# Mutating a minibinder against an archaeal 5-formyltetrahydrofolate cyclo-ligase

Target sequence: MVREMDEEDEDEEDEDEGEGEEDIIRMRKQELRRYMMSLRDSLSREEMIRASNIIQEKVLKTDEFNSSSIVGLYSPIGSEVDTSTLARYAIEEGKILAYPRIEDRYTMVFAMVLDPAIDLTIGRYGILEPLPSKVVKPDLVIVPGLVWDEHGYRIGYGKGYYDRYLSMNRDAVMIGLAYDFQVLSSIPHSRMDVRVKMIVTERRSIRVVDDVMS

Starting binder, the first template: MSKILVLIVPPDGSPPQPVSLDEDGNPVLLSEFNAEDYDFEKATVYETGDGTLIYFIRPKEEQ

Predicted starting complex, target first:
């Protein structure tokens, strides 16, 4: 009765009978994720610093950053675009600064940080996370990703924390930071994937035109 | 898992550069490449902002 064990596995996927297309999407996302991670990790430190400075300067000039009251940032890992300049300006302008903290297998929250130099500690997955503090809801979220497209879709690291958070907090303005090579004309996405309002690279700022405009 | 062939085609007429990804996702220069082993019919293509094309091509299923 070995085949019936396979059917139990299929029971968890029976709701996905038409999922031949979803499996293809998942496979293509994984291919892109692998390729882009490798490409980003090949950047020199000087290239990362230069591009990150340009990207952050562009974000500082946006109405979205200047009008926000509670800014959610990420603490960069590896070759991610740096956010330290945004953090400094947010503090200087009197904004509430927040960073993500993993609460459990499925839940990410943003917790208030007064000084990112001393209020972050090593957390789940080896990334810096805020010490226990007040959970807040940012009105602006700065979003990391491995692959982006010009329509505002994103492929992240595959754990789904940002996808779940953003889907439950759609009132927040979302700005993606990326090196320009991470941005493609189009990437695979599912109907439920969240789109950001803007993607900022060292070469351009892409405003997603399919956002609702009355 | 089978290695994926990645072809990077610049818009400026430079030759395409073949790369594969190993099981850890690292690019590996293909020293030998046999087109007959790859399924170009199911290749996926992506385009960057500067017009570079990136082809992802899987080995043919089954042999």
């Amino acid at each position: 009765m070995v085949r019936e064990m396979d059917e139990e596995d299929e029971d968890e996927e029976d709701e996905d009978e038409g999922e031949g297309e979803e499996d293809i999407i998942r496979m293509r996302k994984q291919e892109l994720r692998r390729y882009m991670m490798s490409l980003r990790d090949s950047l020199s430190r000087e290239e990362m610093i230069r591009a990150s400075n340009i990207i952050q300067e562009k974000v500082l000039k946006t109405d979205e950053f200047n009008s926000s009251s509670i800014v959610g940032l990420y603490s960069p890992i590896g070759s991610e675009v740096d956010t330290s300049t945004l953090a400094r300006y947010a503090i200087e302008e009197g904004k509430i600064l927040a960073y993500p903290r993993i609460e459990d297998r499925y839940t990410m929250v943003f917790a208030m940080v007064l000084d990112p130099a001393i209020d972050l500690t090593i957390g789940r997955y080896g990334i810096l996370e805020p010490l226990p503090s007040k959970v807040v809801k940012p009105d602006l979220v700065i979003v990391p990703g491995l692959v982006w497209d010009e329509h505002g879709y994103r492929i992240g690291y595959g754990k789904g924390y940002y996808d779940r958070y953003l889907s439950m907090n759609r009132d927040a303005v979302m700005i993606g930071l990326a090196y320009d090579f991470q941005v493609l004309s189009s990437i695979p996405h599912s109907r439920m994937d969240v789109r950001v309002k803007m993607i900022v690279t060292e070469r351009r700022s892409i405003r997603v035109v399919d956002d609702v405009m009355s | 898992m089978s290695k994926i062939l990645v072809l990077i085609v610049p818009p400026d007429g430079s030759p395409p550069q073949p790369v594969s990804l190993d099981e850890d996702g690292n690019p590996v220069l293909l020293s030998e490449f046999n087109a007959e082993d790859y399924d170009f019919e199911k290749a996926t293509v992506y385009e960057t902002g500067d017009g570079t094309l990136i082809y992802f091509i899987r080995p043919k299923e089954e042999q």

All structures and binding effects here are computed, not measured, and may be mistaken.

## The helical face and the strand edge

The binder mutations V6E+F56L have a strongly negative predicted effect. In the template, V6 on the first strand rests against target Y35, while F56 on the fourth covers target E31, L32 and Y35. The variant has no reliable pose. Adding a charge and shrinking a side chain probably both disturb this helical patch.

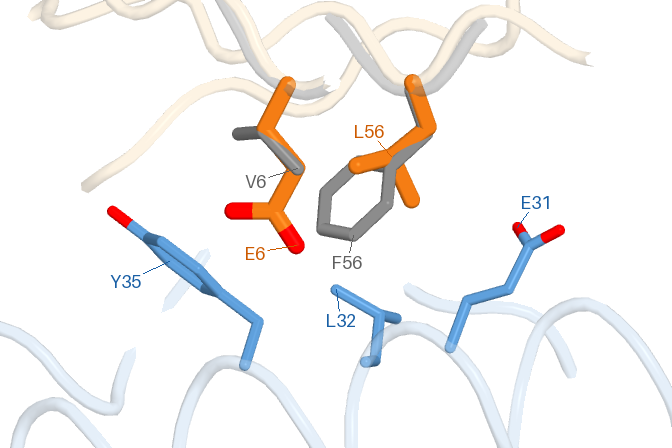
V6E+F56L laid onto the template's pose near target E31, L32 and Y35, with old side chains gray, new ones orange and target residues blue. These views use one predicted model apiece and draw its polar contacts as dashes; some don't hold up in repeat predictions, and the text doesn't count them.

For E47S+R58K, the predicted effect is negative. Binder E47, on the third strand, hydrogen-bonds backbone to backbone with target S185. Loop residue R58 lies against target M27 and forms a salt bridge with target E31. Lysine keeps the charge but has less reach, which may matter, though the new pose is too uncertain to tell.

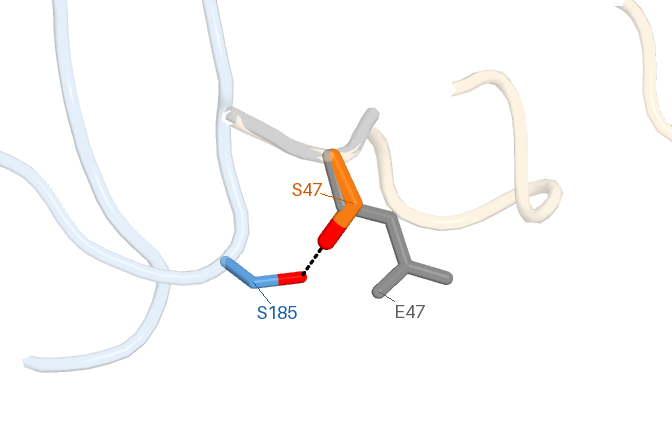
E47S beside target S185.

I4V+R58F is predicted to have a negative effect. Both original side chains meet target E31. Valine offers less packing surface and phenylalanine cannot form a salt bridge, so either could explain why the binder has no dependable placement.

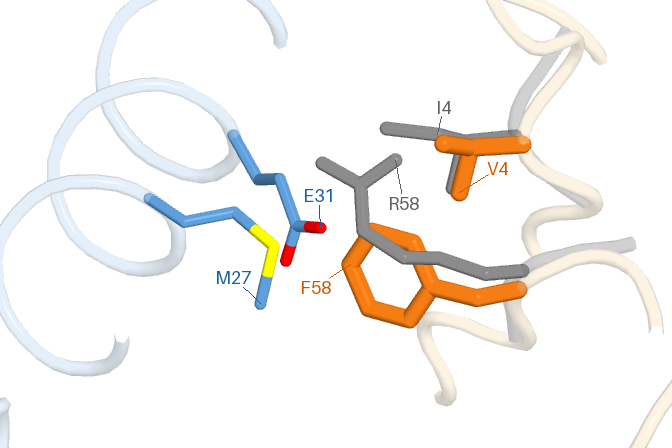
I4V+R58F superimposed on the template's pose, with target M27 and E31.

With Y46M+T48M, the predicted effect is strongly negative. Binder Y46 sits against target L32, L184 and P188, whereas T48 only grazes target V183 and L184. No convincing pose emerges. Losing the well-packed ring is the likelier cause, although the two mutations are not separated.

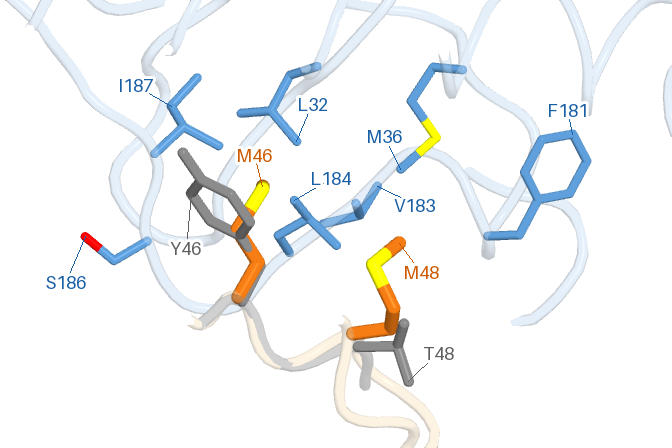
Y46M+T48M overlaid on the template's pose, among target residues including L32, V183 and L184.

E47K has a neutral predicted effect, and the template stays. Lysine keeps the same hydrogen bonds to target S185. These use the binder's main chain, which plausibly explains why reversing the side-chain charge matters so little.

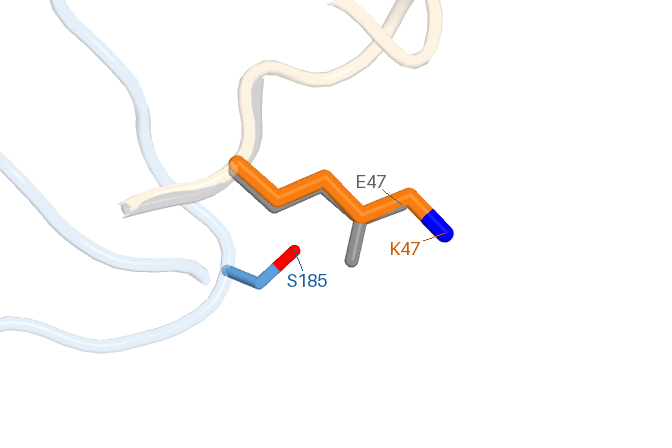
E47K next to target S185.

The predicted effect of I54W is strongly negative. Binder I54, on the fourth strand, leans on target Y35, and the tryptophan variant cannot be placed with confidence. Its double ring is probably too bulky for the space.

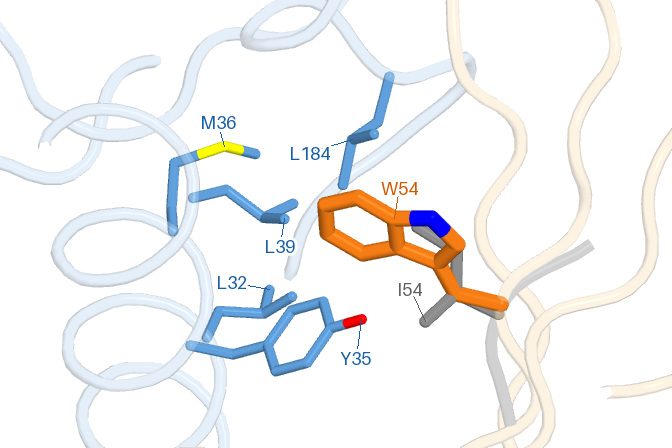
I54W with target L32, Y35, M36, L39 and L184.

Y46F+R58Y also has a strongly negative predicted effect. It removes the hydroxyl from the ring beside target L32, L184 and P188, along with the charge that pairs with target E31. The resulting pose is unreliable, and either loss could be responsible.

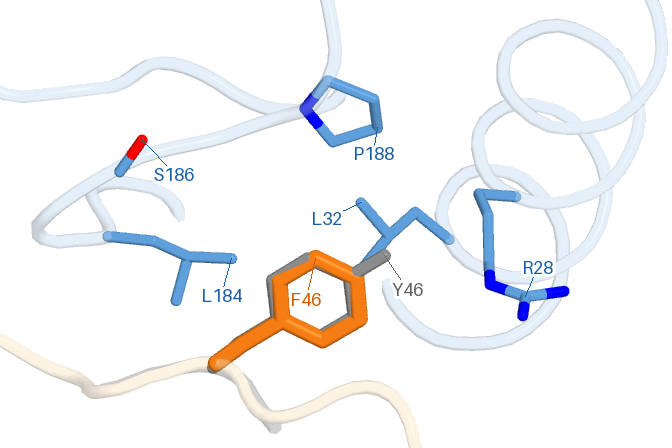
Y46F amid target R28, L32, L184, S186 and P188.

## Around target R28 and the third strand

For T44D, the predicted effect is positive, and this design becomes the template. Binder T44, on the third strand, already touches target R28. Aspartate keeps that contact and adds a salt bridge, which apparently outweighs its closeness to the like-charged target E31.

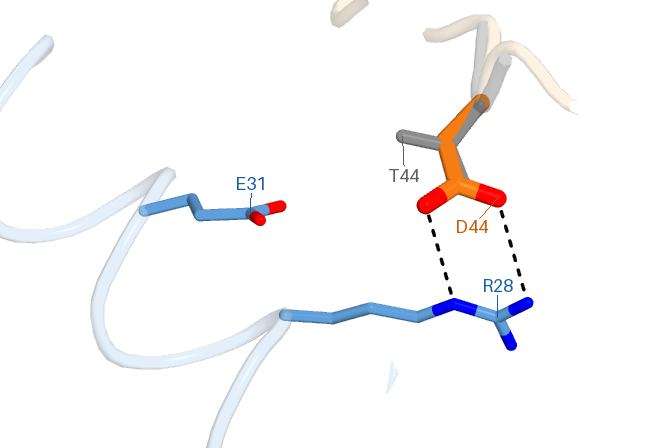
T44D with target R28 and E31.

F56R+R58I gives a strongly negative predicted effect, with no trustworthy pose. Arginine replaces the ring covering target E31, L32 and Y35, probably a poor trade on a largely nonpolar surface. Isoleucine removes a positive charge near target R28, but also gives up the salt bridge to target E31.

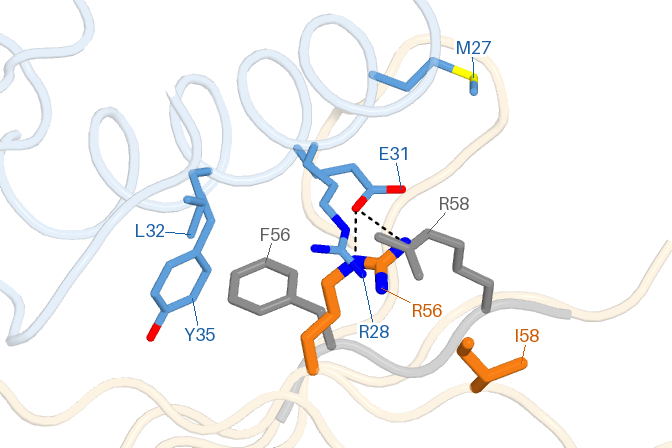
F56R+R58I facing target M27, R28, E31, L32 and Y35.

The predicted effect of E47L+G49W is negative. Binder L47 keeps the backbone pairing with target S185 and adds packing there. G49, in a loop, only brushes target E150, V183 and R204, while W49 lies against R204. These added contacts do not explain the decline, though the loop may need glycine's flexibility.

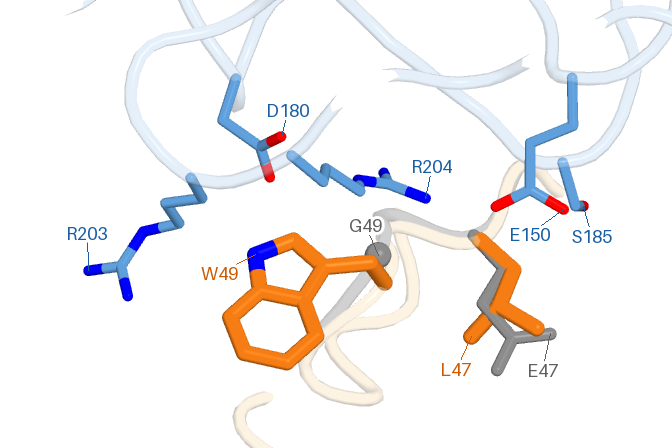
E47L+G49W near target residues including E150, S185 and R204.

Y46D has a strongly negative predicted effect and leaves the pose uncertain. This single mutation shows that position 46 matters in its own right. A short, charged side chain presumably cannot replace the ring against the nonpolar target residues L32, L184 and P188.

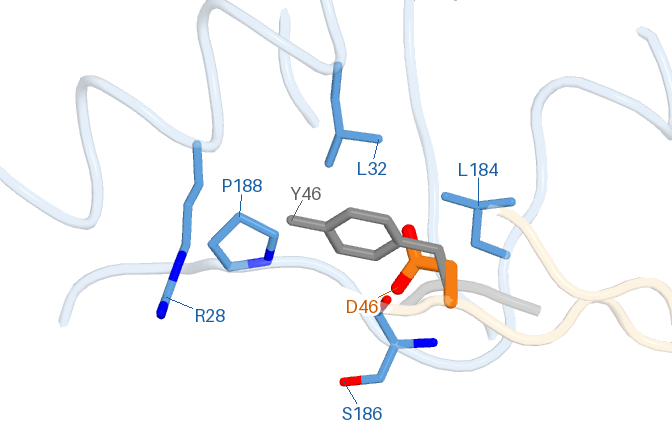
Y46D placed on the template's pose, with target R28, L32, L184, S186 and P188.

## The Y35 patch, the third strand and the binder's loops

I54S is about neutral in predicted effect and is not carried forward. Serine makes no consistent target contact, and the binder shifts. Binder V6 and L21 leave target Y35, and binder P27 leaves target S38. Instead, binder L7 meets Y35, V9 meets target E31, and the G13 backbone hydrogen-bonds to target R34. The new arrangement seems to compensate for the lost packing.

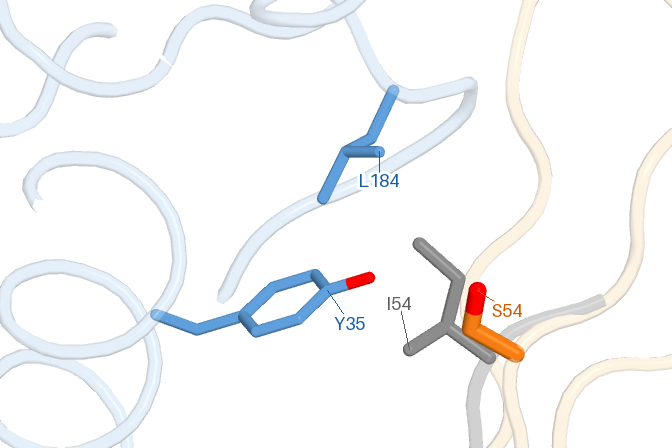
I54S with target Y35 and L184.

L29K+E47K has a positive predicted effect and becomes the template. Binder position 29, in a loop, has no lasting target contact before or after. K47 keeps the backbone pairing with target S185 and regains a second hydrogen bond to it, present in the starting binder but absent from the T44D template. Since E47K alone was neutral on the earlier template, the gain cannot be assigned to either mutation.

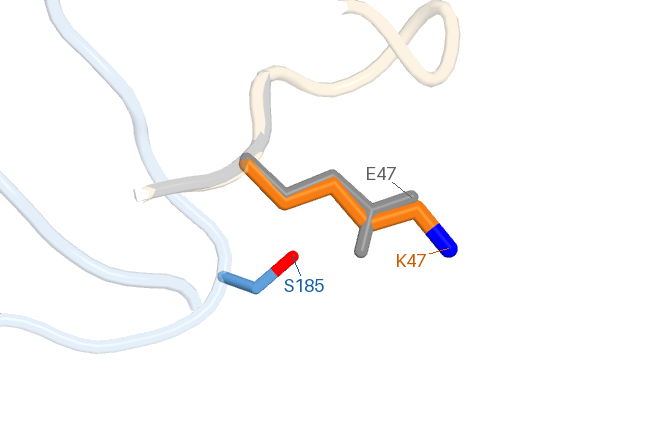
E47K alongside target S185.

For I8W+D44E, the predicted effect is strongly negative. Binder I8, on the first strand, makes only slight contact with target Y35, whereas W8 hydrogen-bonds to it and packs against both it and target L39. E44 keeps the salt bridge to target R28 and no longer lies close to target E31. The contacts look favorable and leave the result unexplained.

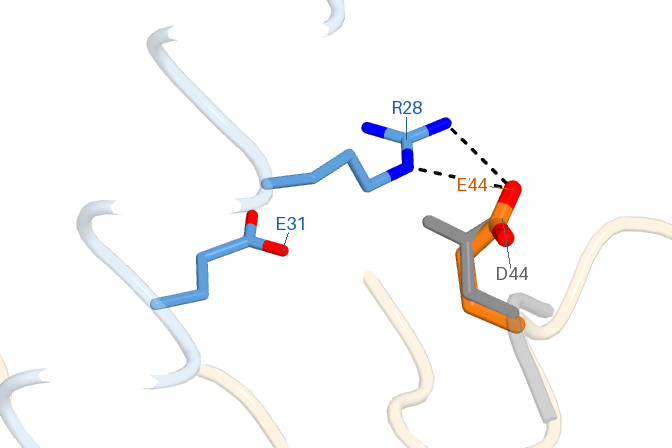
D44E with target R28 and E31.

The predicted effect of F33I+I54L is positive, making it the new template. Binder loop position 33 has no stable target contact with either side chain. L54 rests on target Y35 as isoleucine did, and the backbone of binder S2 gains a hydrogen bond to target R34. A subtle change in fit or fold may be responsible, but neither mutation is tested alone.

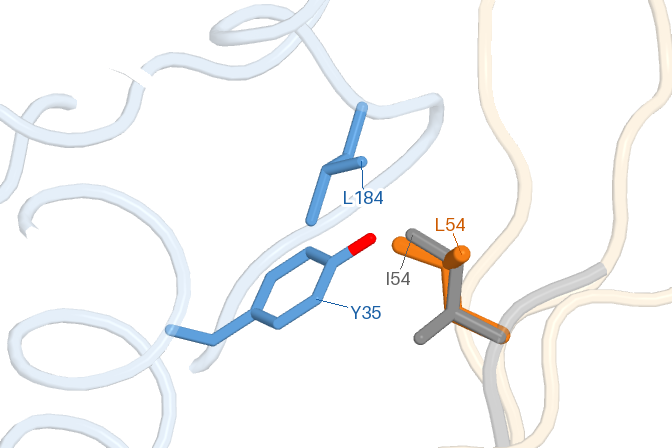
I54L beside target Y35 and L184.

E23I+Y46F has a strongly negative predicted effect. Binder I23, in a loop, keeps the backbone hydrogen bond to target R34, and F46 still contacts target L32, L184 and P188, so the contacts offer no explanation. Both designs containing Y46F fare much worse, hinting that the hydroxyl matters, but each carries a second mutation.

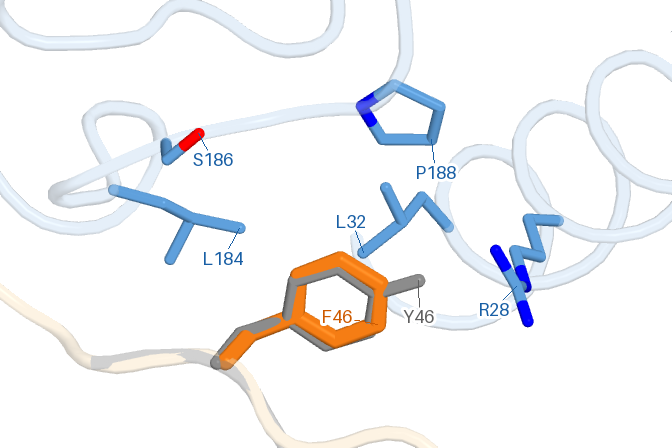
Y46F surrounded by target R28, L32, L184, S186 and P188.

## What the target wants

The best design carries L29K+F33I+T44D+E47K+I54L. Its predicted effect relative to the starting binder is strongly positive, and its interface is modelled with confidence.

Best sequence: MSKILVLIVPPDGSPPQPVSLDEDGNPVKLSEINAEDYDFEKADVYKTGDGTLLYFIRPKEEQ

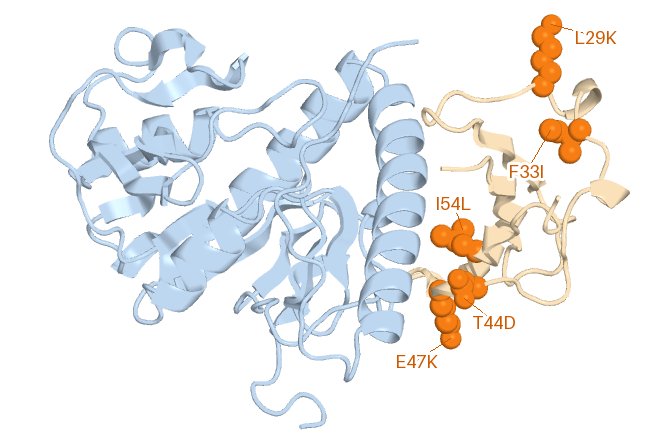
The whole final complex, with the target pale blue, the binder pale orange and side chains that differ from the start as orange spheres.

The predictions favor a nonpolar center, with binder Y46 against target L32, L184 and P188, and F56 across target E31, L32 and Y35. Binder V6, L21 and L54 complete the packing on Y35. A medium aliphatic side chain suits position 54, where serine is tolerated only with a shifted pose.

Around this center, they favor complementary charges: aspartate at binder 44 for target R28, and arginine at 58 for target E31. Every design replacing R58 fares worse, though always with another mutation present. Main-chain hydrogen bonds hold the edges, from binder 47 to target S185 and from binder 2, 22 and 23 to target R34. Position 47 accepts either charge.

The predictions argue most directly against aspartate at 46 and tryptophan at 54. Paired mutations also suggest caution with any other replacement of Y46 or F56, and with tryptophan at 8 or 49, even where it adds contacts.